Side-chain preferences of a nanobody directed at a bacterial L,D-transpeptidase domain

A tryptophan on a helix, flanked by a phenylalanine, a leucine and a lysine, marks the site studied here on a bacterial L,D-TPase catalytic domain-containing protein. All structures and binding effects described below, however reasonable they seem, are computed rather than measured.

Target sequence: MSYRTPMARASAAGVDAVVVEKKARRLTLFSAGSPVHTYAVALGVHPVGPKIQEGDDRTPEGSYVIDGRNYNSAYHLALHLSYPNATDRARAAALGVDPGGDIMIHGLPNGFGWLGPAHRKHDWTRGCIAVTDSEIDEIGGLVPDGTPVQIKP

Starting nanobody: DVQLVESGGGLVHPGGSLRLSCAASGRTLSDYYVGWFRQAPGKDREFVAAIDWIDGDTYYADSVQGRFTISRDNDKNSVYLQMNSLKPEDTAVYYCAAFPLYDFTPPGGFRVYWGRGTQVTVSS

Backbone model:
Amino acid sequence: MSYRTPMARASAAGVDAVVVEKKARRLTLFSAGSPVHTYAVALGVHPVGPKIQEGDDRTPEGSYVIDGRNYNSAYHLALHLSYPNATDRARAAALGVDPGGDIMIHGLPNGFGWLGPAHRKHDWTRGCIAVTDSEIDEIGGLVPDGTPVQIKP
Amino acid sequence: DVQLVESGGGLVHPGGSLRLSCAASGRTLSDYYVGWFRQAPGKDREFVAAIDWIDGDTYYADSVQGRFTISRDNDKNSVYLQMNSLKPEDTAVYYCAAFPLYDFTPPGGFRVYWGRGTQVTVSS
Repeated sequence: MSYRTPMARASAAGVDAVVVEKKARRLTLFSAGSPVHTYAVALGVHPVGPKIQEGDDRTPEGSYVIDGRNYNSAYHLALHLSYPNATDRARAAALGVDPGGDIMIHGLPNGFGWLGPAHRKHDWTRGCIAVTDSEIDEIGGLVPDGTPVQIKP
Repeated sequence: DVQLVESGGGLVHPGGSLRLSCAASGRTLSDYYVGWFRQAPGKDREFVAAIDWIDGDTYYADSVQGRFTISRDNDKNSVYLQMNSLKPEDTAVYYCAAFPLYDFTPPGGFRVYWGRGTQVTVSS
């Protein structure tokens, strides 16, 4: 098979998985098991351990999908994750807490895109996964709704 | 709350220099980016330069890179903008701003503190 087209196919329709490695602060786009793009990320202010409840400032761990997107986000562009999943909901119910919601992969606060890569000097979100404005534009163009997302410790 | 007072604006010829100052009071700037935005008549306010108070790293808009230098004085709780090689397109009201390093929801949510502005006019 000619490799003249693999990058074009990967960018056009080939991304089929997203993996976030929290300890590494790394988000990787995959096509057929091969990494095709890697981004450094910022996480929730309390980055160790999975999100358990609303307000805990933790980033989820587990299996999710991109289930929507907001082109008019206060954070430039946001891809919505299917947090809480069944495991998250069961755990929250057992603890009697609200698991929260609205966990996104998103850009920078509107008007503050100039921060660029410097934003990730700190984990600064309430649990979302942040990249630069140019990075979320690229991710949003490559990653369709329905794409599975794995968020690992 | 943070109170910001700018000074140092004025009228200069193209190619000239000005130094803006911004003195902060109320509380320390230790949890903030502090910097400068500008607004020309009929245009949106735009980013000029900022400094991360914790590590001293600086950031500049492309249009001012190499001509403007932002600096801080921790003891005076102050930020400065040295503007060299000024051009007519630099004419604007310059605002000092302090904005948080971290995203907080209400009542302490993402809040930008603005100064009242100082006019810079670059005219032949």

Numbering runs sequentially along each chain, without an antibody scheme, and every mutation is in the binder. In the starting model, binder Tyr33, Phe47, Ala50, Tyr59 and Phe99 surround target Trp114, while binder Phe37, Phe99, Phe110 and Val112 meet target Phe112. Asp52, Asp55 and Asp57 of CDR2 form salt bridges with target Lys121, and CDR3 extends to target His122 and Trp124. This design is the current lead at the outset.

Round 1 introduces p.Tyr59Asn in CDR2, where the tyrosine lies against target Trp114 and Ala118 and hydrogen-bonds to Lys121. The mutation is predicted to weaken binding. No reliable pose emerges, but a short amide probably cannot replace the ring's broad packing surface.

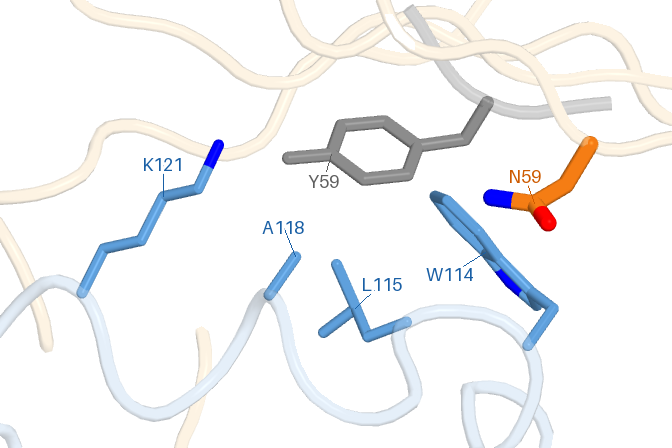
Binder p.Tyr59Asn, with the old side chain gray, the new one orange, and target Trp114, Leu115, Ala118 and Lys121 blue. Each close-up shows one of several predicted models, with close polar atoms joined by dashes; the description keeps to bonds found in a majority of the models.

Round 2 pairs p.Ala50Ile in CDR2 with p.Tyr102Leu in CDR3. The alanine touches target Trp114, and the tyrosine target His122 and Trp124. The variant comes out far behind in the prediction. Its placement is uncertain, so crowding of the tryptophan and lost aromatic packing are only possibilities.

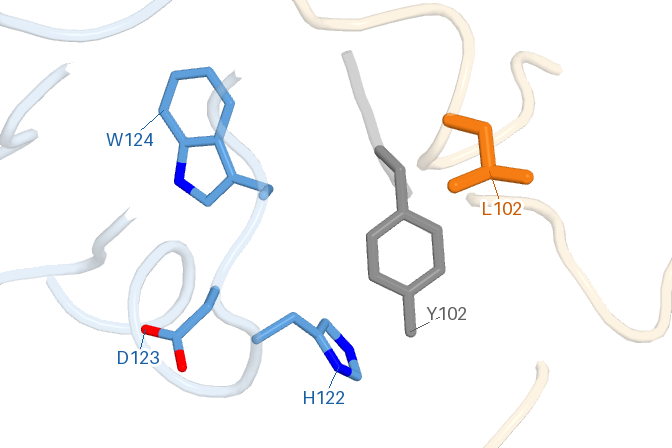
Binder p.Tyr102Leu, overlaid on the earlier pose, with target His122, Asp123 and Trp124.

Round 3 combines p.Asp52Ala, p.Phe99Asp and p.Thr105Val. The original aspartate pairs with target Lys121; in CDR3, the phenylalanine contacts target Phe112 and Trp114, and the threonine has no stable partner. The set is predicted to be severely damaging. There is no trustworthy pose, although removing a salt bridge and placing a charge among aromatic rings could both be costly.

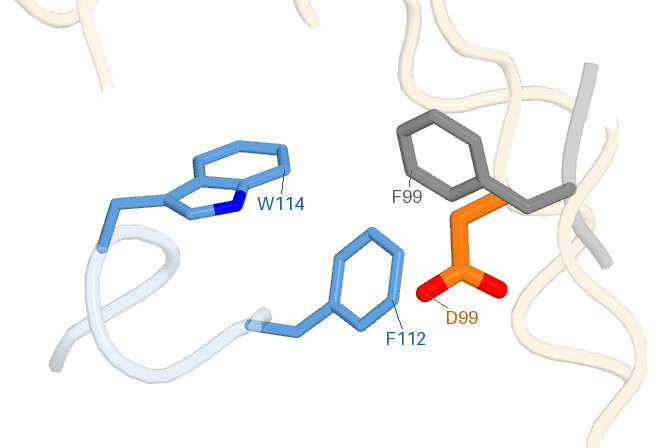
Binder p.Phe99Asp beside target Phe112 and Trp114.

In round 4, p.Asp55Arg replaces another partner of target Lys121, while p.Phe99Met and p.Thr105Ala revisit the same CDR3 positions. Predicted binding weakens greatly. The complex cannot be modelled confidently; repulsion between arginine and lysine is plausible, but cannot be separated from the other changes.

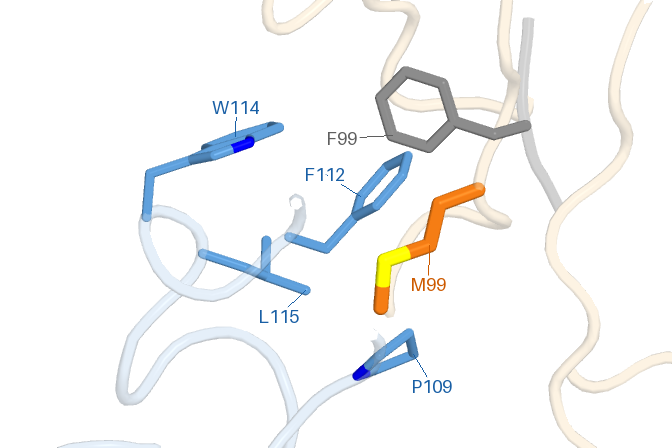
Binder p.Phe99Met with target Pro109, Phe112, Trp114 and Leu115.

Round 5 tests p.Tyr33Glu in CDR1 and p.Ile54Arg in CDR2. The tyrosine rests on target Trp114 and Leu115, and the isoleucine grazes target His122. This pair scores below the current lead. Its contacts remain unresolved, though a carboxylate seems a poor match for that nonpolar patch.

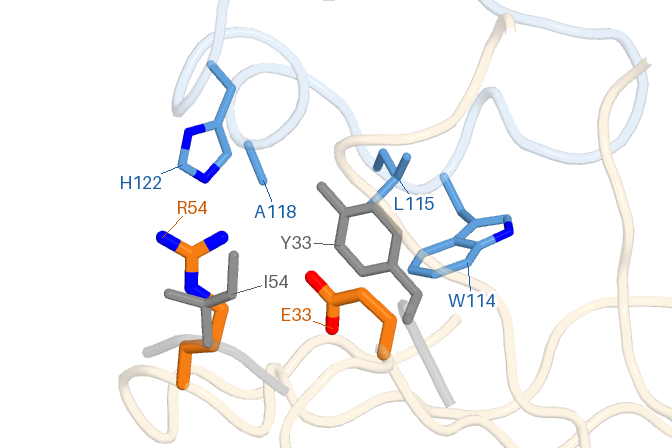
Binder p.Tyr33Glu and p.Ile54Arg near target Trp114, Leu115, Ala118 and His122.

Round 6 brings together p.Tyr33Phe, p.Pro100Ser and p.Thr105Gly. Of the old residues, only the tyrosine has steady contacts, with target Trp114 and Leu115. The combination is predicted to be highly advantageous and becomes the current lead. Binder Phe33 retains target Leu115, Ser100 has no regular partner, and Gly105 brushes target Tyr75, Trp124 and Arg126. Elsewhere, binder Phe99 gains target Leu115, and binder Leu101 gains target His119 and Trp124. Replacing proline and adding glycine may let CDR3 settle closer, but no mutation can be credited individually.

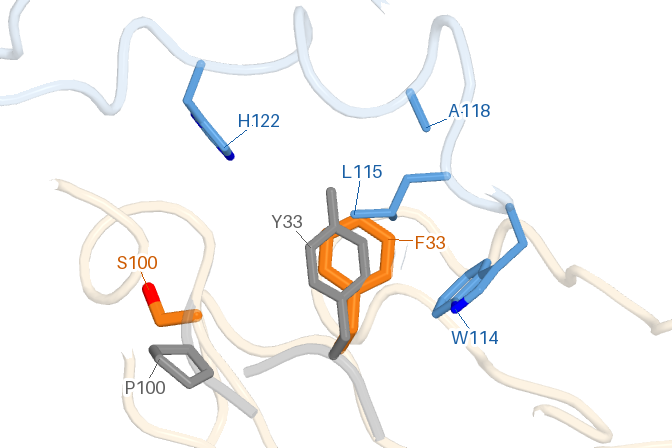
Binder p.Tyr33Phe and p.Pro100Ser with target Trp114, Leu115, Ala118 and His122.

In round 7, p.Phe99Tyr adds a hydroxyl to the ring lying among target Phe112, Trp114 and Leu115. This alone is predicted to weaken binding sharply. The tyrosine keeps the aromatic neighbours but loses the leucine, and binder Pro106 leaves target Tyr75. The pocket apparently accommodates a polar tip poorly.

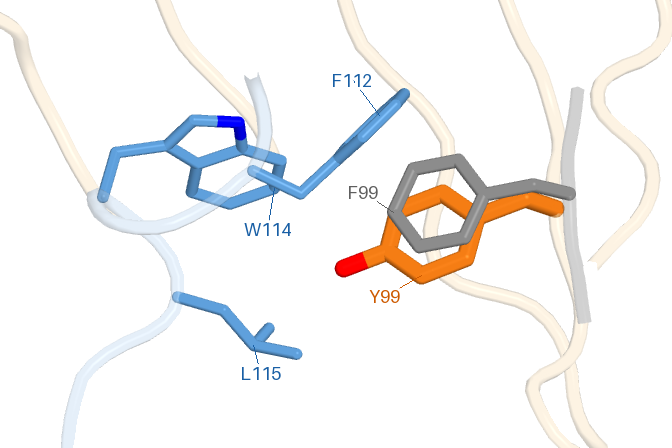
Binder p.Phe99Tyr among target Phe112, Trp114 and Leu115.

Round 8 alters CDR3 through p.Leu101Gln, p.Phe104Leu and p.Gly105Tyr. The old leucine contacts target His119, His122 and Trp124, the phenylalanine spans target Pro109, Phe112, Leu115 and Trp124, and the glycine makes only glancing contacts. The variant comes out behind in the prediction. Binder Gln101 hydrogen-bonds to the backbone of target Ala118 and His119, and binder Tyr105 engages target Tyr75 and Arg126. Binder Leu104 keeps a backbone hydrogen bond to target Tyr75 but packs against Trp124 alone. The added polar bonds seem not to repay the lost hydrophobic coverage.

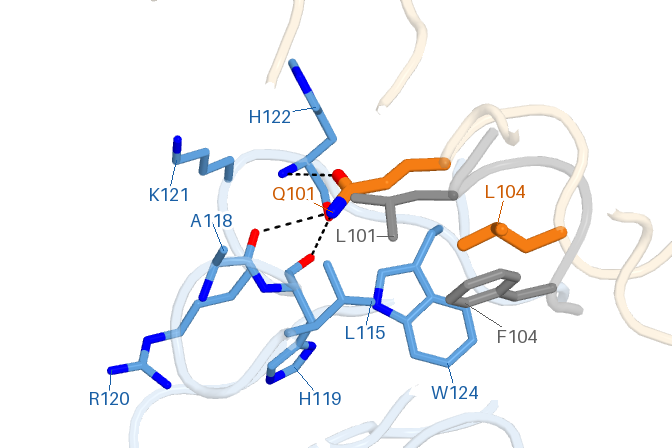
Binder p.Leu101Gln and p.Phe104Leu with target Leu115, Ala118, His119, His122 and Trp124.

Round 9 applies p.Phe33Gly, p.Pro107Thr and p.Phe110Arg, at residues touching, respectively, target Leu115, Arg126, and both Pro109 and Phe112. The result scores far below the current lead. None of the replacements holds a contact, although binder Trp53 and Ile54 now rest on target His122. Stripping aromatic rings from the hydrophobic patch is a likely cause.

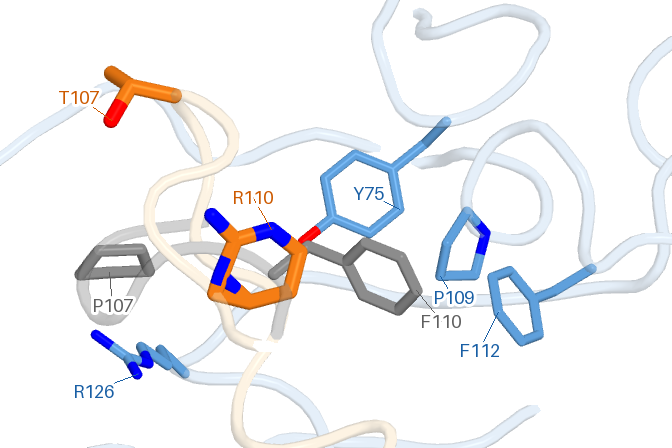
Binder p.Phe110Arg and p.Pro107Thr with target Tyr75, Pro109, Phe112 and Arg126.

Round 10 makes p.Thr28Asp, at a CDR1 position without a stable partner, and p.Ile54Ser, where the isoleucine skims target His122. The pair comes out ahead in the prediction and is carried forward. Neither new residue contacts the target consistently, and binder Tyr102 and Pro106 lose target Val45 and Tyr75, respectively, so the contacts do not explain the gain.

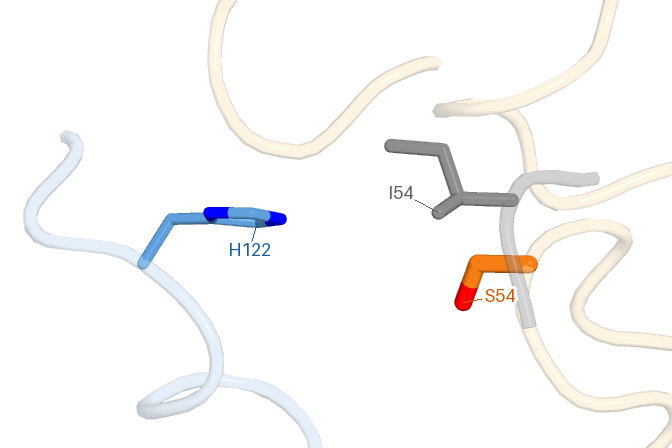
Binder p.Ile54Ser near target His122.

Round 11 tries p.Ala50Leu, against target Trp114, with p.Tyr102Val, whose tyrosine both packs against and hydrogen-bonds to target His122. Together they are predicted to be very damaging. Binder Leu50 still meets the tryptophan but Tyr59 no longer does, and binder Val102 scarcely reaches target Val45, Asp123 and Trp124. The leucine may displace its neighbour, while valine lacks both ring and hydroxyl.

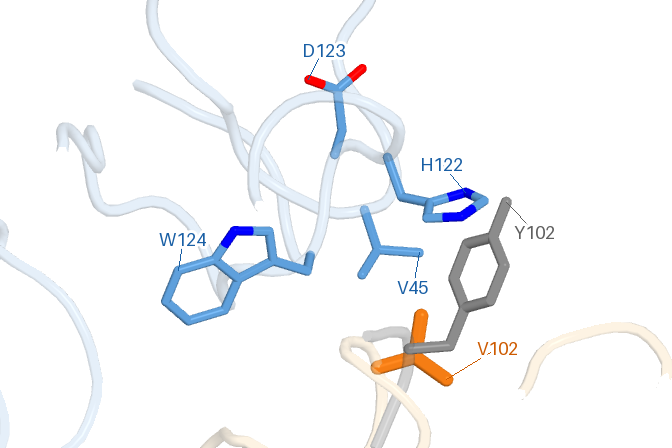
Binder p.Tyr102Val with target Val45, His122, Asp123 and Trp124.

Round 12 comprises p.Tyr59Trp, p.Gly105Asp and p.Pro107Trp. The tyrosine covers target Trp114 and Ala118, and the others lightly touch target Arg126. The variant scores below the current lead. Binder Trp59 preserves the packing, whereas Asp105 and Trp107 find no lasting partner. The contacts offer no clear explanation, though losing glycine may restrict the loop.

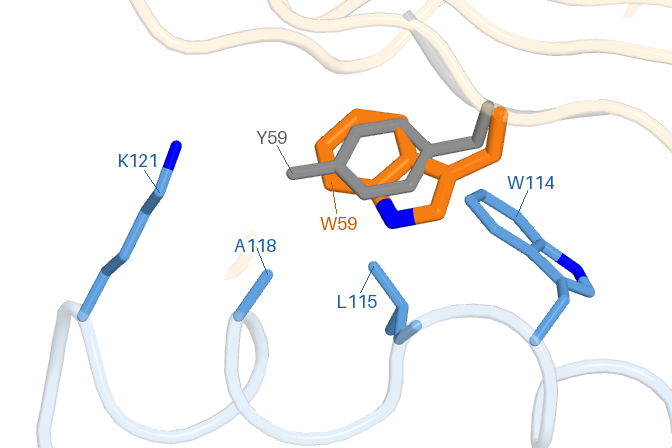
Binder p.Tyr59Trp beside target Trp114, Leu115, Ala118 and Lys121.

Round 13 introduces p.Tyr32Asp at a CDR1 position with no persistent target contact. It is predicted to strengthen binding and joins the current lead. The aspartate has no steady contact either, so any explanation, such as longer-range electrostatics or altered loop shape, is conjecture.

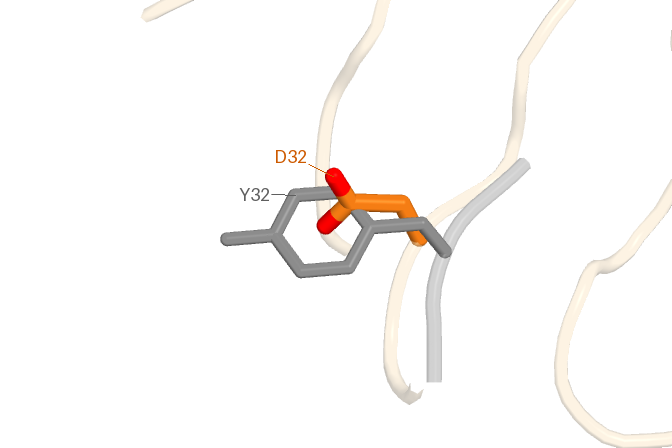
Binder p.Tyr32Asp, with no target residue close enough to draw.

Round 14 combines p.Phe33Ala, p.Leu101Ile and p.Gly105Glu. The phenylalanine now lies on target Trp114 and Leu115, the leucine on target His119 and Trp124, and the glycine is unengaged. In the prediction, the set falls far behind. Binder Glu105 packs against target Tyr75, Trp124 and Thr125 and hydrogen-bonds to His106 and Arg126, but binder Ala33 disengages and Ile101 merely grazes target His122. Gains at the edge apparently cannot offset lost central packing.

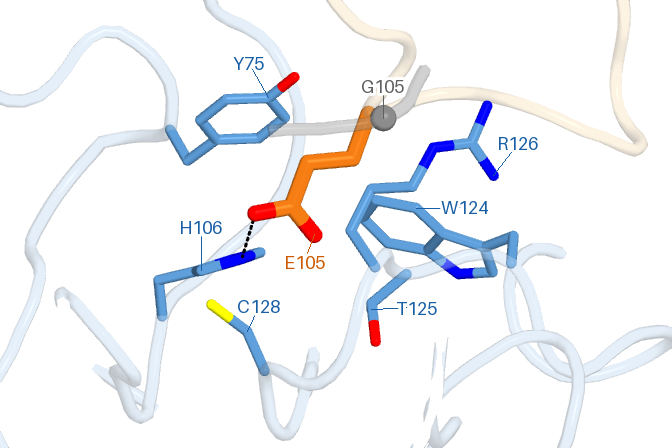
Binder p.Gly105Glu with target Tyr75, His106, Trp124, Thr125 and Arg126.

Round 15 couples p.Phe99Tyr, in the pocket of target Phe112, Trp114 and Leu115, with p.Gly105Ala at the unengaged glycine. The pair scores far below the current lead. Although the alanine reaches target Arg126, the tyrosine again loses target Leu115, consistent with round 7.

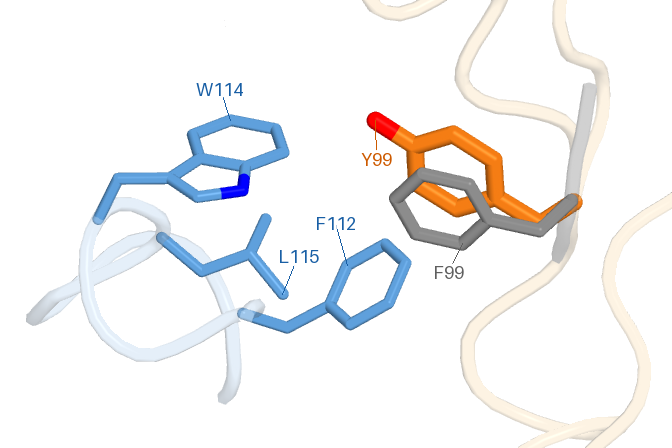
Binder p.Phe99Tyr with target Phe112, Trp114 and Leu115.

Round 16 tests p.Leu101Trp and p.Pro106Tyr; the leucine touches target His119 and Trp124, and the proline has no regular partner. Binding is predicted to weaken greatly. Binder Trp101 adds target Leu115, Ala118 and His122, and binder Tyr106 just brushes target Arg126, but binder Tyr102 loses its hold on target His122. The indole may crowd out its neighbour, or the loop may need its proline.

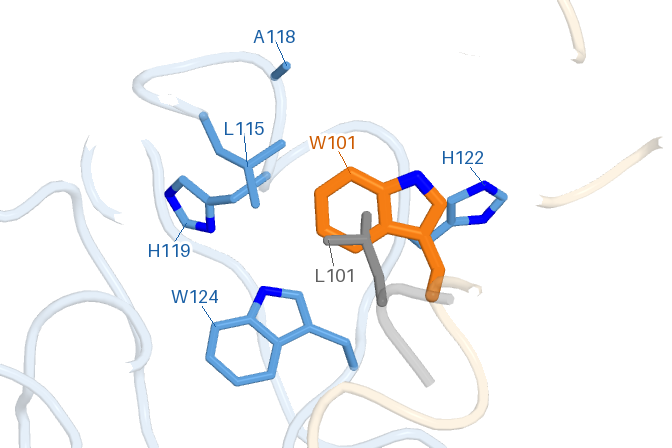
Binder p.Leu101Trp among target Leu115, Ala118, His119, His122 and Trp124.

Round 17 examines p.Phe99Met alone, replacing the ring that meets target Phe112, Trp114 and Leu115. It is predicted to be damaging. Methionine keeps the aromatic partners but misses the leucine, binder Phe37 shifts from target Phe112 to Trp114, and binder Tyr102 loses its hydrogen bond. Shape therefore seems to matter here as well as hydrophobicity.

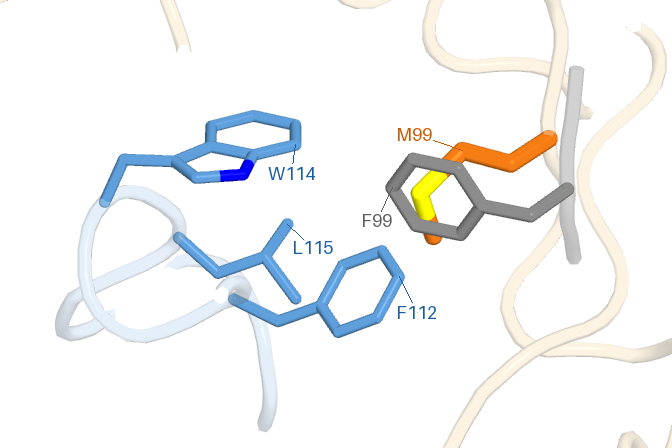
Binder p.Phe99Met beside target Phe112, Trp114 and Leu115.

Round 18 joins the same p.Phe99Met to p.Phe110Trp, at a CDR3 ring resting on target Pro109 and Phe112. The variant comes out behind in the prediction. Binder Trp110 extends to target Leu115 and Trp124, yet binder Met99 still misses that leucine, suggesting that contact from elsewhere does not substitute for the phenylalanine.

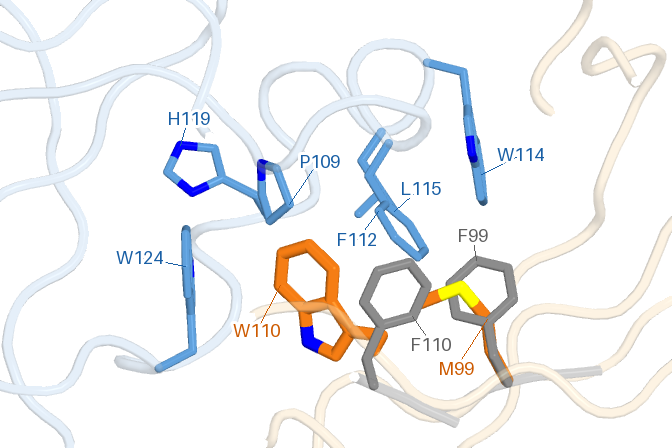
Binder p.Phe110Trp and p.Phe99Met, with the old binder overlaid on the new pose, near target Pro109, Phe112, Trp114, Leu115 and Trp124.

The best design is the lead from round 13, carrying p.Thr28Asp, p.Tyr32Asp, p.Tyr33Phe, p.Ile54Ser, p.Pro100Ser and p.Thr105Gly. It scores far above the start, and its interface is modelled with confidence.

Final sequence: DVQLVESGGGLVHPGGSLRLSCAASGRDLSDDFVGWFRQAPGKDREFVAAIDWSDGDTYYADSVQGRFTISRDNDKNSVYLQMNSLKPEDTAVYYCAAFSLYDFGPPGGFRVYWGRGTQVTVSS

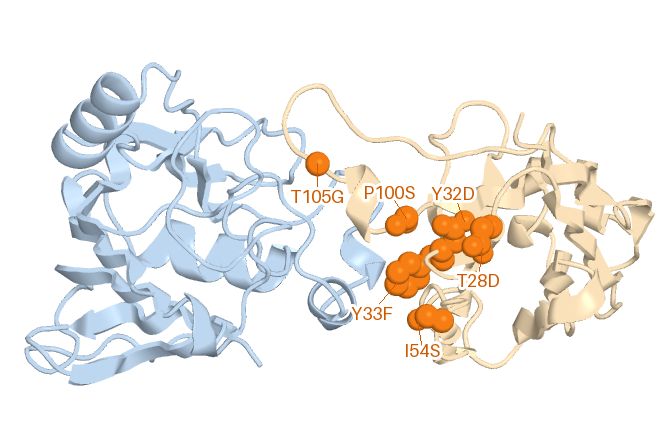
The whole final complex, with the target pale blue, the binder pale orange, and side chains differing from the start as orange spheres.

The predictions favor a closely fitted, largely aromatic surface around target Phe112, Trp114 and Leu115, built from binder Phe33, Phe37, Phe47, Ala50, Tyr59, Phe99, Phe110 and Val112. The clearest evidence concerns position 99, where phenylalanine scores above both tyrosine and methionine. Alongside this core, the favored design sets binder Leu101, Tyr102 and Phe104 against the stretch of target His119, His122 and Trp124, and keeps binder Asp52, Asp55 and Asp57 around target Lys121. Outside the steady contacts, binder Asp32 is favored on its own, while Asp28, Ser54, Ser100 and Gly105 are supported only in combination. The predictions disfavor charged or much smaller residues in place of the core rings and, on the evidence of combined mutations, extra bulk at binder positions 50 and 101, loss of the CDR2 aspartates, and peripheral contacts gained at the expense of central packing.